The target was a NinX family phage protein from Ralstonia solanacearum.

Target sequence: RLPDHYWERRVKVAELQGALLDYWVVRAQGDEPAYIWQNGARCASRNGIPVRYSSDWAQGGPLIESGLITLLYLPIDERGKLGTWEASFSDETGFEATNPLVAAMRAYVASAFGPEVPDETPAFSASAKRGIGKR

Starting nanobody sequence: EVQLVESGGGLVQAGGSLRLSCAASGSFSSKNSTRWYRQAPGKQRELVASILADGVALYVDSVKGRFTISRDNAENTLYLQMNSLKPEDTAVYYCWDRPGLLSGIEYWGQGTQVTVSS

Co-folded model of the target and the binder:
């Protein structure tokens, strides 16, 4: 068994996605998030209202502006047909993702908390994924 | 500063396999992709595959389904498994890492030769 401090779980901001990413975006705004059940899945909420910052431009876009997030397209092949997006908040390195809003929300969270955060994965979805493991 | 050293290249017959490794002297970028590029004689250097920090892998069409990129963060090593090799895969293969766009800094390995004979 590991010492007691190994019981604390942390996840890299670069790996956050979905409801967990949105959860931390709520905390980065200074609010207290919660999870709610919506349409067969867990969704983060802000002040009791469902949020989808990392998948809804109307919600996440204003945070790009207010967070002063730089967003750049990175072509992967010579023709620029395949690429990724990098988002940053004035440091030398940013967060790269295939979805620009995901990249931007990761940068927004990291601007408040740095590169790692506690693992706040919803407990109820863990029981539905028994035996699979979270990654 | 990160130094990148490729290995695993060589001569192989068409249809064969090779596994390339790239050892980093420090940590690969924790937020951005690391990539394999290749350069055939008389041609421009081209992307082969990219793996993002969250594990998502991207491939150019010419290698998709045949090559697999992976990264071992504990060993600071990037891999390229190349299967079903073709003569057109003959090139010098380069490991690439970039800490961020604002710095403009890119790290390149010295390259490892892959030659696929018919």
């Amino acid at each position: 068994r590991l010492p007691d401090h190994y019981w604390e779980r942390r996840v890299k901001v670069a790996e956050l996605q979905g409801a967990l990413l949105d959860y931390w975006v709520v905390r980065a705004q200074g609010d207290e998030p919660a999870y709610i059940w919506q349409n067969g899945a867990r969704c983060a909420s802000r002040n009791g209202i469902p949020v989808r910052y990392s998948s809804d431009w109307a919600q996440g876009g204003p945070l790009i502006e207010s967070g002063l997030i730089t967003l750049l397209y990175l072509p992967i092949d010579e023709r620029g047909k395949l690429g990724t997006w990098e988002a940053s908040f004035s440091d030398e390195t940013g967060f790269e993702a295939t979805n620009p809003l995901v990249a931007a929300m990761r940068a927004y969270v990291a601007s408040a908390f740095g590169p790692e955060v506690p693992d706040e994965t919803p407990a109820f979805s863990a029981s539905a994924k028994r035996g699979i493991g979270k990654r | 500063e990160v130094q990148l050293v490729e290995s695993g290249g060589g001569l192989v017959q068409a249809g064969g396999s090779l596994r390339l490794s790239c050892a980093a002297s420090g940590s690969f970028s924790s937020k951005n992709s690391t990539r394999w590029y290749r350069q055939a004689p008389g041609k421009q250097r081209e992307l082969v595959a990219s793996i993002l920090a969250d594990g998502v892998a991207l491939y150019v069409d010419s290698v998709k389904g045949r090559f697999t990129i992976s990264r071992d963060n504990a060993e600071n090593t990037l891999y390229l498994q190349m299967n079903s090799l073709k003569p057109e895969d003959t090139a010098v293969y380069y490991c690439w890492d970039r800490p961020g766009l604002l710095s403009g800094i890119e790290y390149w390995g010295q390259g490892t030769q892959v030659t696929v004979s018919s």

Every structure and binding outcome described here was predicted by computation, and none was measured.

Trial 1 made two edits in the binder's CDR3 loop, L to R at position 101 and L to Y at position 102 (numbering runs sequentially along each chain). L101 had rested against the target's L72, L74 and E86, and L102 against its D91. The variant ranked better than the starting design and became the baseline. R101 formed a salt bridge with the target's E86 and still touched its L72, while Y102 stayed on D91. A positive charge probably suited this acidic patch better than leucine had, although either edit could have supplied the gain.

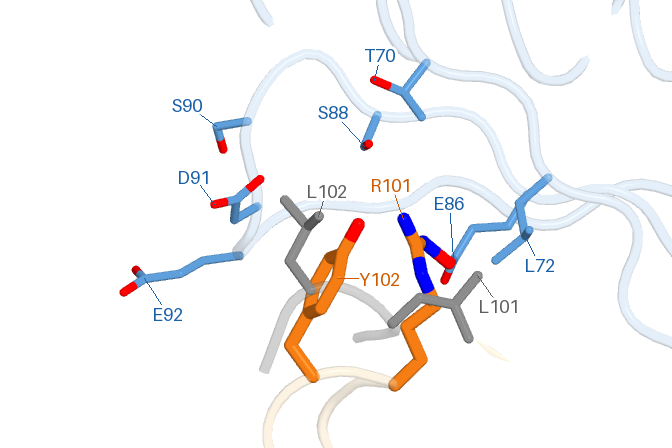
L to R at position 101 and L to Y at position 102 near target L72, E86 and D91, with old side chains gray, new ones orange and target residues blue. Here and below, any dashes link polar atoms that lie close in one sampled model; the text follows the consensus of the predictions, so the two can differ.

Trial 2 changed R to W at position 35, S to N at position 50 and L to F at position 52. R35 had leaned on the target's I76, which S50 only grazed, and L52 had sat against its T84, E96 and A97. This design scored far below the baseline. No reliable bound arrangement emerged, so there were no new contacts to inspect. Enlarging three side chains at once may have crowded the interface.

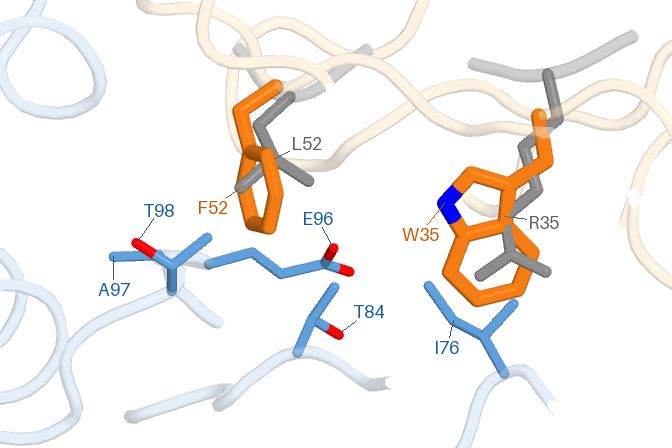
L to F at position 52 and R to W at position 35, with target I76, T84, E96 and A97.

Trial 3 combined L to Y at position 58, Y to I at position 59 and R to I at position 101. L58 had contacted the target's L82 and T98, Y59 had brushed that same L82, and R101 had paired with target E86. Predicted binding was far worse, and the binder could not be placed with confidence. Removing the charge at 101 may have contributed, but its effect could not be separated from those of the CDR2 edits.

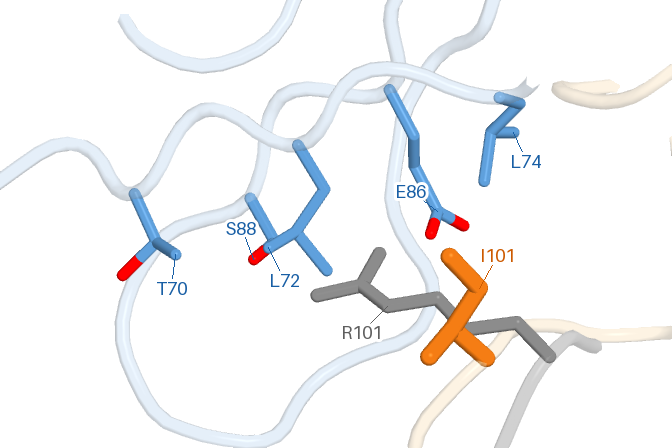
R to I at position 101, with target L72, L74 and E86.

Trial 4 tried L to F at position 58 and R to K at position 101, replacing the leucine beside target L82 and T98 and the arginine bridged to target E86. It ranked far worse, again without a dependable model of the complex. Lysine preserved the charge, so the trouble presumably lay in its different reach and hydrogen bonding, in the ring at 58, or in both.

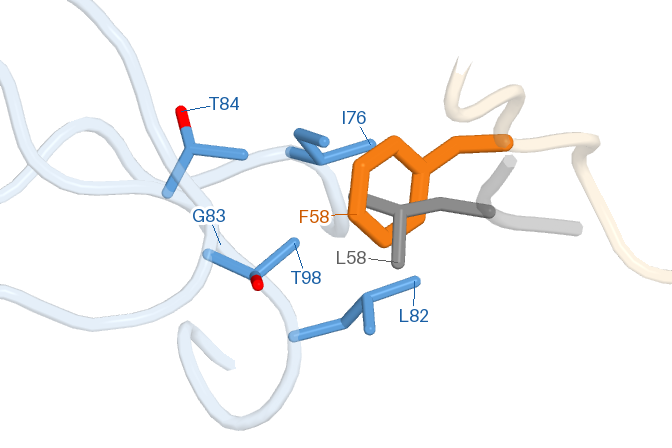
L to F at position 58, with target I76, L82 and T98.

In trial 5, the edits were N to V at position 32 and Y to F at position 102. N32 had made only glancing contact with the target's E86 and E96, while Y102 had lain against its D91. The variant scored below the baseline. V32 settled against target E86, T93 and E96, F102 kept the contact with D91, and the binder's D54 reached target E15. The added contacts did not explain the decline, though losing polar groups beside acidic residues may have carried a cost.

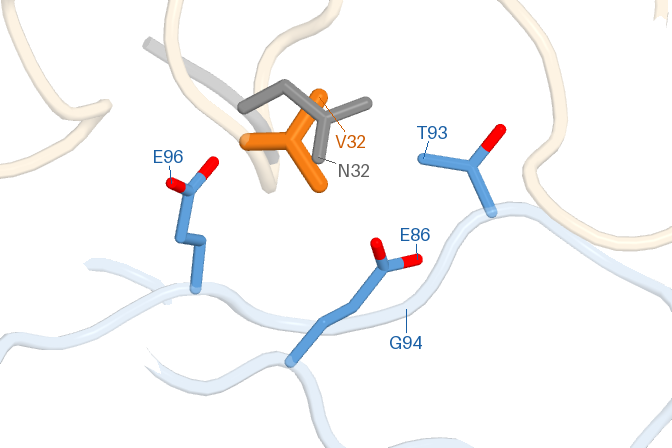
N to V at position 32, with target E86, T93 and E96.

Trial 6 changed K to R at position 31, T to L at position 34 and P to E at position 99. K31 had touched the target's G94 and F95 and shared a backbone-to-backbone hydrogen bond with its E96; the other two had no lasting target contact. The design ranked better, and all three edits were carried forward. R31 kept the backbone bond and lay along target T93 and F95. In CDR3, R101 now formed its salt bridge with target D91, and Y102 left that residue for target L74. The benefit may have come indirectly, through a resettled loop, and no single edit could be credited.

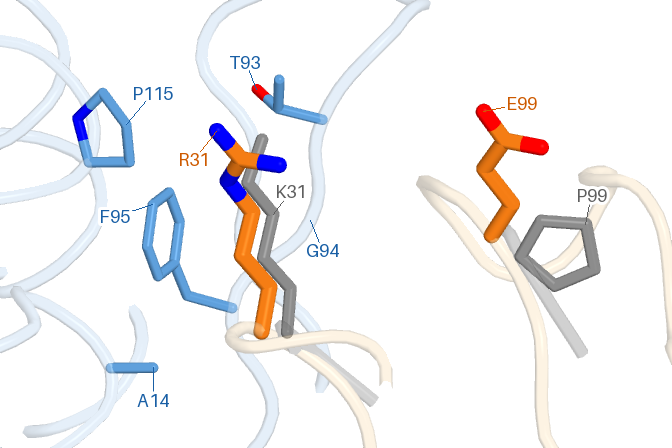
K to R at position 31 and P to E at position 99, with target T93, G94 and F95.

Trial 7 paired L to F at position 52 with R to K at position 98. L52 had fitted against the target's T84, E96 and A97, and R98 had formed a salt bridge with its E86. The result fell far below the new baseline. Yet F52 kept leucine's contacts and added target T98, K98 retained the bridge, and R101 gained a hydrogen bond to target S88. These contacts offered no clear reason for the drop.

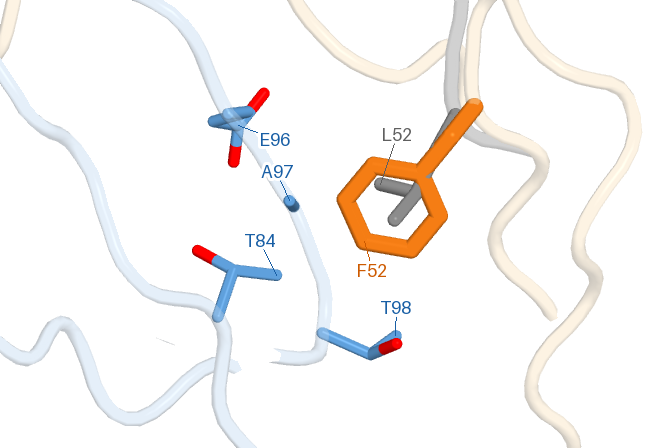
L to F at position 52, with target T84, E96, A97 and T98.

Trial 8 restored three starting residues: R to K at position 31, R to L at position 101 and Y to L at position 102. R31 had lain along target T93 and F95, and R101 had paired with target D91. Y102 had covered the target's L72 and L74, with a backbone hydrogen bond to its E86. The variant was predicted to bind far worse. K31 reproduced arginine's contacts, but L101 moved to target L72 and E86 without a salt bridge, and L102 made no stable contact. That pattern pointed to CDR3 as the likelier source of the loss.

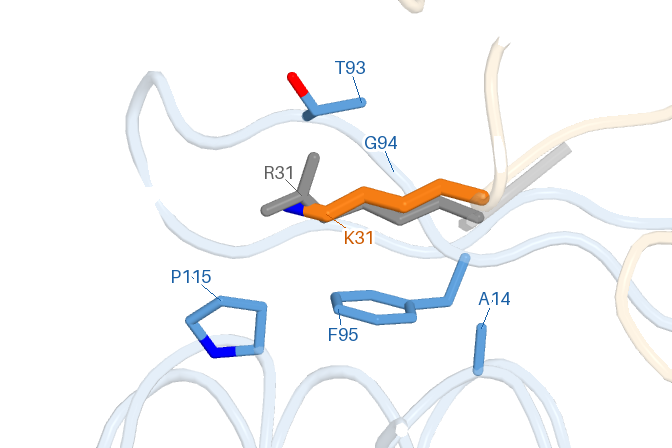
R to K at position 31, with target T93, G94 and F95.

Trial 9 introduced R to E at position 31, S to R at position 33 and S to F at position 50. R31 and S33 had both hydrogen-bonded to target E96, and S50 had skimmed target I76. This combination ranked far worse. R33 formed salt bridges with the target's E86 and E96, and F50 met its I76 and T84. However, E31 touched only target G94, the earlier hydrogen bonds to E96 vanished, and the binder's R98 lost its bridge to E86. New charge pairs apparently could not replace the close backbone fit of CDR1.

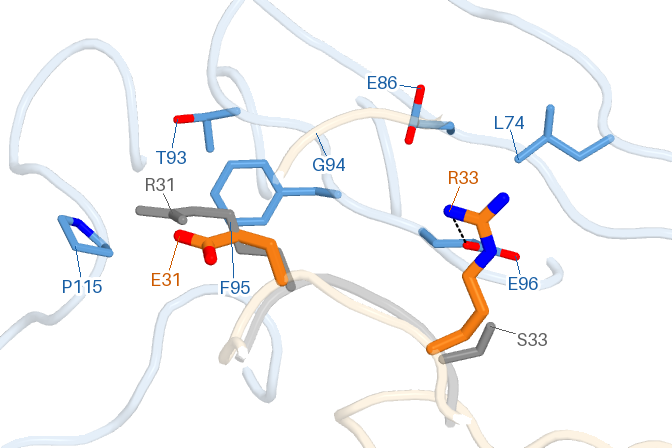
R to E at position 31 and S to R at position 33, with target E86, G94, F95 and E96.

Trial 10 changed N to D at position 32 and L to I at position 52. N32 had lightly touched the target's E86, G94 and E96, while L52 had contacted its T84, E96 and A97. The design scored far below the baseline. D32 placed a negative charge near both target glutamates, I52 lost contact with T84, and the binder's R35 lost its salt bridge to E96. Repulsion between like charges was a plausible cause, perhaps compounded by poorer packing at 52.

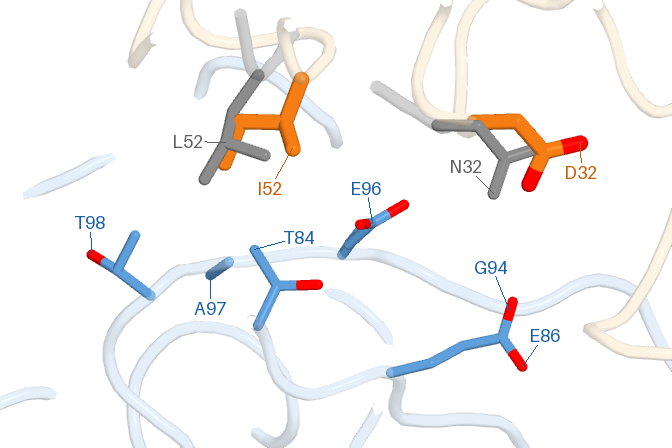
L to I at position 52 and N to D at position 32, with target T84, E86, E96 and A97.

Trial 11 combined L to I at position 52 with R to K at position 101. The leucine had rested on target T84, E96 and A97, and the arginine had bridged to target D91. The variant ranked worse. K101 kept the bridge, whereas I52 again lost T84, and the binder's R35 came away from target I76. Isoleucine, which branches closer to the backbone, may have fitted this surface less well, though a cost from lysine could not be excluded.

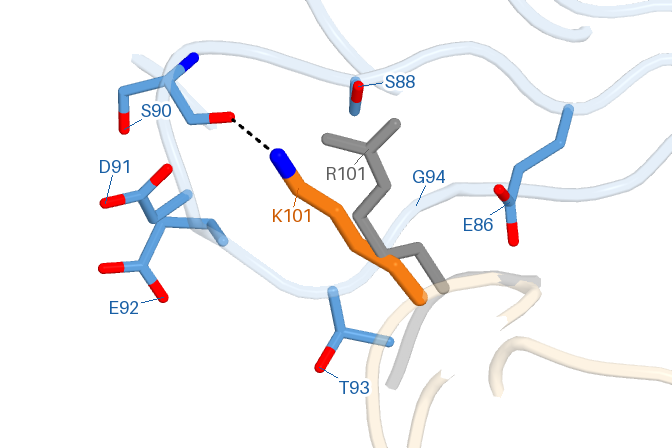
R to K at position 101, with target S90, D91 and E92.

Trial 12 edited the same sites, with L to R at position 52 and R to L at position 101. This replaced the nonpolar residue beside target T84, E96 and A97 and the charged partner of target D91. Predicted binding was far worse, with no trustworthy placement of the binder. A long, charged side chain may have fitted poorly at 52 despite the nearby glutamate, and leucine at 101 could offer no salt bridge.

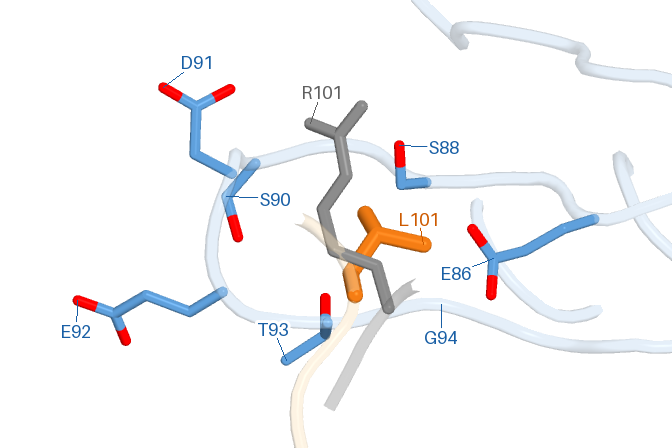
R to L at position 101, overlaid on the baseline's pose, with target E86, D91 and E92.

Trial 13 made the edits S to R at position 33, V to Q at position 56 and R to L at position 101. S33 had hydrogen-bonded to target E96, V56 had just reached target T98, and R101 had paired with target D91. The design ranked far worse, and its binding geometry was uncertain. As in trial 9, arginine may have been too large for serine's place, but the accompanying edits left that unproven.

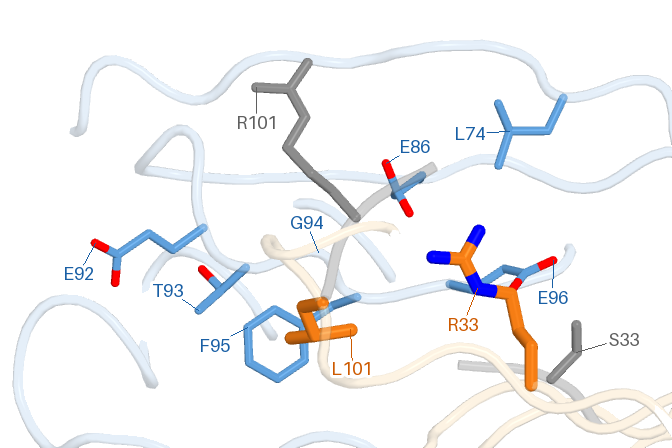
R to L at position 101 and S to R at position 33, overlaid on the baseline's pose, with target E86, E92 and E96.

Trial 14 changed R to K at position 31 and R to L at position 101. R31 had contacted the target's T93, F95 and E96, and R101 its D91. The variant scored below the baseline. K31 preserved its predecessor's contacts, while L101 touched only target L72. Y102 shifted toward target D91, giving up target L74 and the backbone bond to E86. Trial 8 had differed only in also carrying leucine at 102 and had fallen further, suggesting that tyrosine's large ring was useful in its own right.

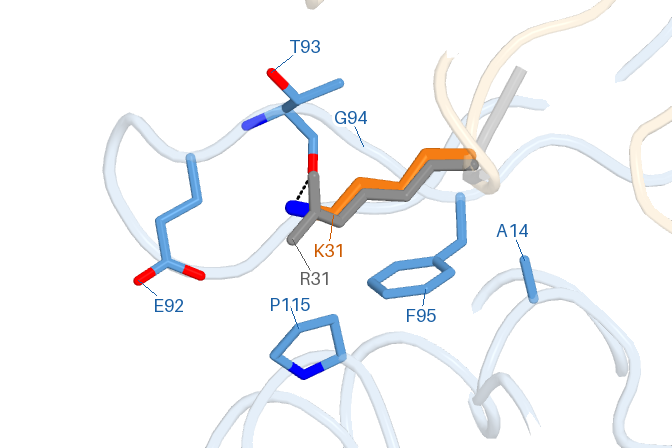
R to K at position 31, with target E92, T93 and F95.

Trial 15 tested S to L at position 30 with L to F at position 52. S30 had touched the target's K12, and L52 its T84, E96 and A97. The pair was predicted to bind worse. L30 stayed on K12 and F52 again added target T98, so lost contacts were not the explanation. Every design with phenylalanine at 52 had declined, hinting at an awkward fit, although that edit was never made alone.

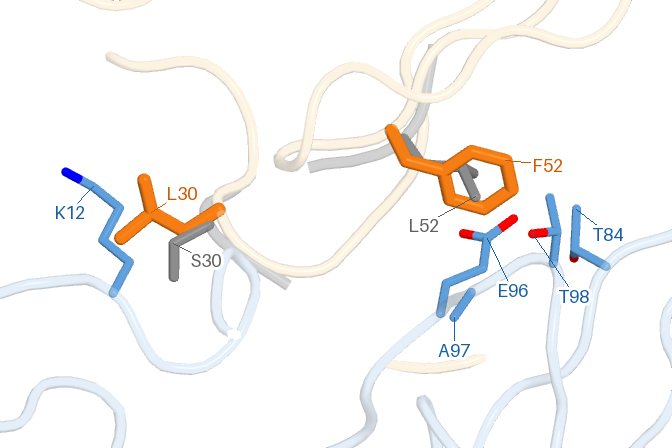
L to F at position 52 and S to L at position 30, with target K12, T84, E96 and T98.

Trial 16 changed N to L at position 32 and R to I at position 35. N32 had grazed the target's E86, G94 and E96, while R35 had touched its I76 and formed a salt bridge with E96. The design ranked about level with the baseline and was not kept. L32 nestled against target E86, T93 and E96, and R31 gained a hydrogen bond to the T93 backbone. I35 had no persistent contact, and the binder's R98 and R101 also lost their salt bridges. The gains may have offset the losses, which suggested that these bridges were not indispensable.

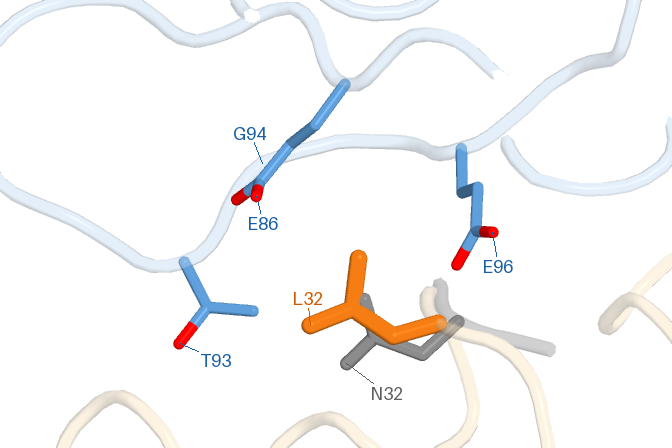
N to L at position 32, with target E86, T93 and E96.

Trial 17 introduced S to D at position 33 and G to D at position 100. S33 had hydrogen-bonded to the target's E96, and G100 had lain at the fringe of its E86, E92 and G94. The variant scored far below the baseline and yielded no convincing complex. Both edits put negative charge where target glutamates had been close by, making repulsion a likely reason. Losing glycine's flexibility may also have mattered.

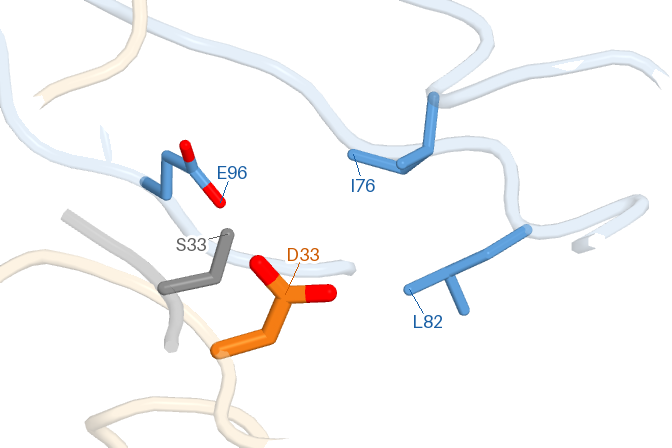
S to D at position 33, with target I76, L82 and E96.

Trial 18 changed V to T at position 56 and I to P at position 105. V56 had made marginal contact with target T98, and I105 had no consistent partner on the target. The design ranked better and became the baseline. T56 still only brushed T98, and P105 made no lasting contact, so the contacts did not account for the gain. Proline may have steadied CDR3, or threonine may have suited a partly exposed site.

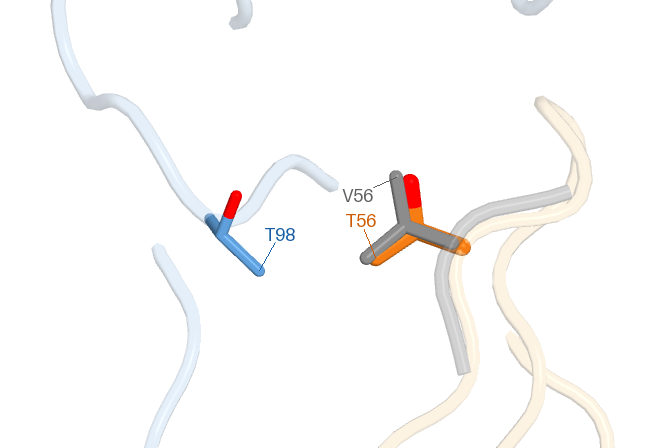
V to T at position 56, with target T98.

The design from trial 18 was the best overall, ranking far better than the start and having a confidently predicted interface. It carried the edits of trials 1, 6 and 18, which gave it R31, L34, T56, E99, R101, Y102 and P105.

Final sequence: EVQLVESGGGLVQAGGSLRLSCAASGSFSSRNSLRWYRQAPGKQRELVASILADGTALYVDSVKGRFTISRDNAENTLYLQMNSLKPEDTAVYYCWDREGRYSGPEYWGQGTQVTVSS

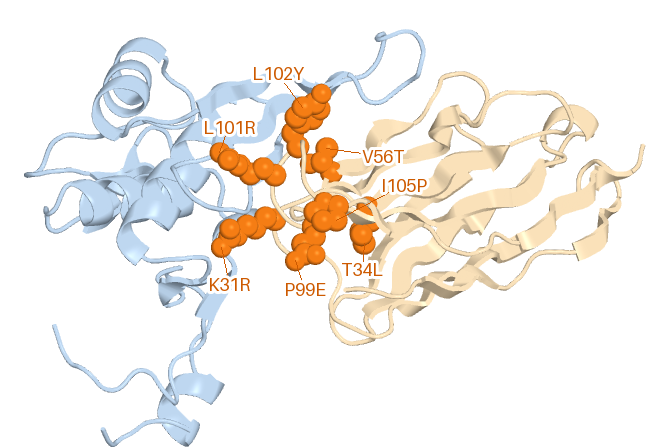
The whole final complex, with the target pale blue, the binder pale orange and side chains that differ from the start shown as orange spheres.

Taken together, the predictions favored a binder whose CDR1 fitted closely against the target's E96. That meant a backbone hydrogen bond from position 31, a long side chain there lying along target T93 to F95, and a small hydrogen-bonding serine at 33. In CDR2, they favored leucine at 52 against target T84, E96 and A97, and leucine at 58 against target T98. The binder's D54 paired with target R106 and its L47 rested on target I76 and D77, though neither position was varied.

Along the target's acidic surface, the preferred design carried arginines: R35 paired with target E96, R98 with target E86, and R101 ended up hydrogen-bonded to the backbone of target D91 while touching its E92. Individual salt bridges appeared exchangeable for other contacts. Tyrosine was favored at 102, over the target's hydrophobic L72 and L74.

The predictions disfavored designs with acidic residues at binder positions 31, 32, 33 or 100, arginine at 33, aromatic rings at 58, or replacements for L52 or R101. Those warnings all came from combined edits, and negative charge was tolerated at 99, which had no steady target contact. Preserving the close fit and avoiding like charges at the interface were better guides to predicted binding than simply adding contacts.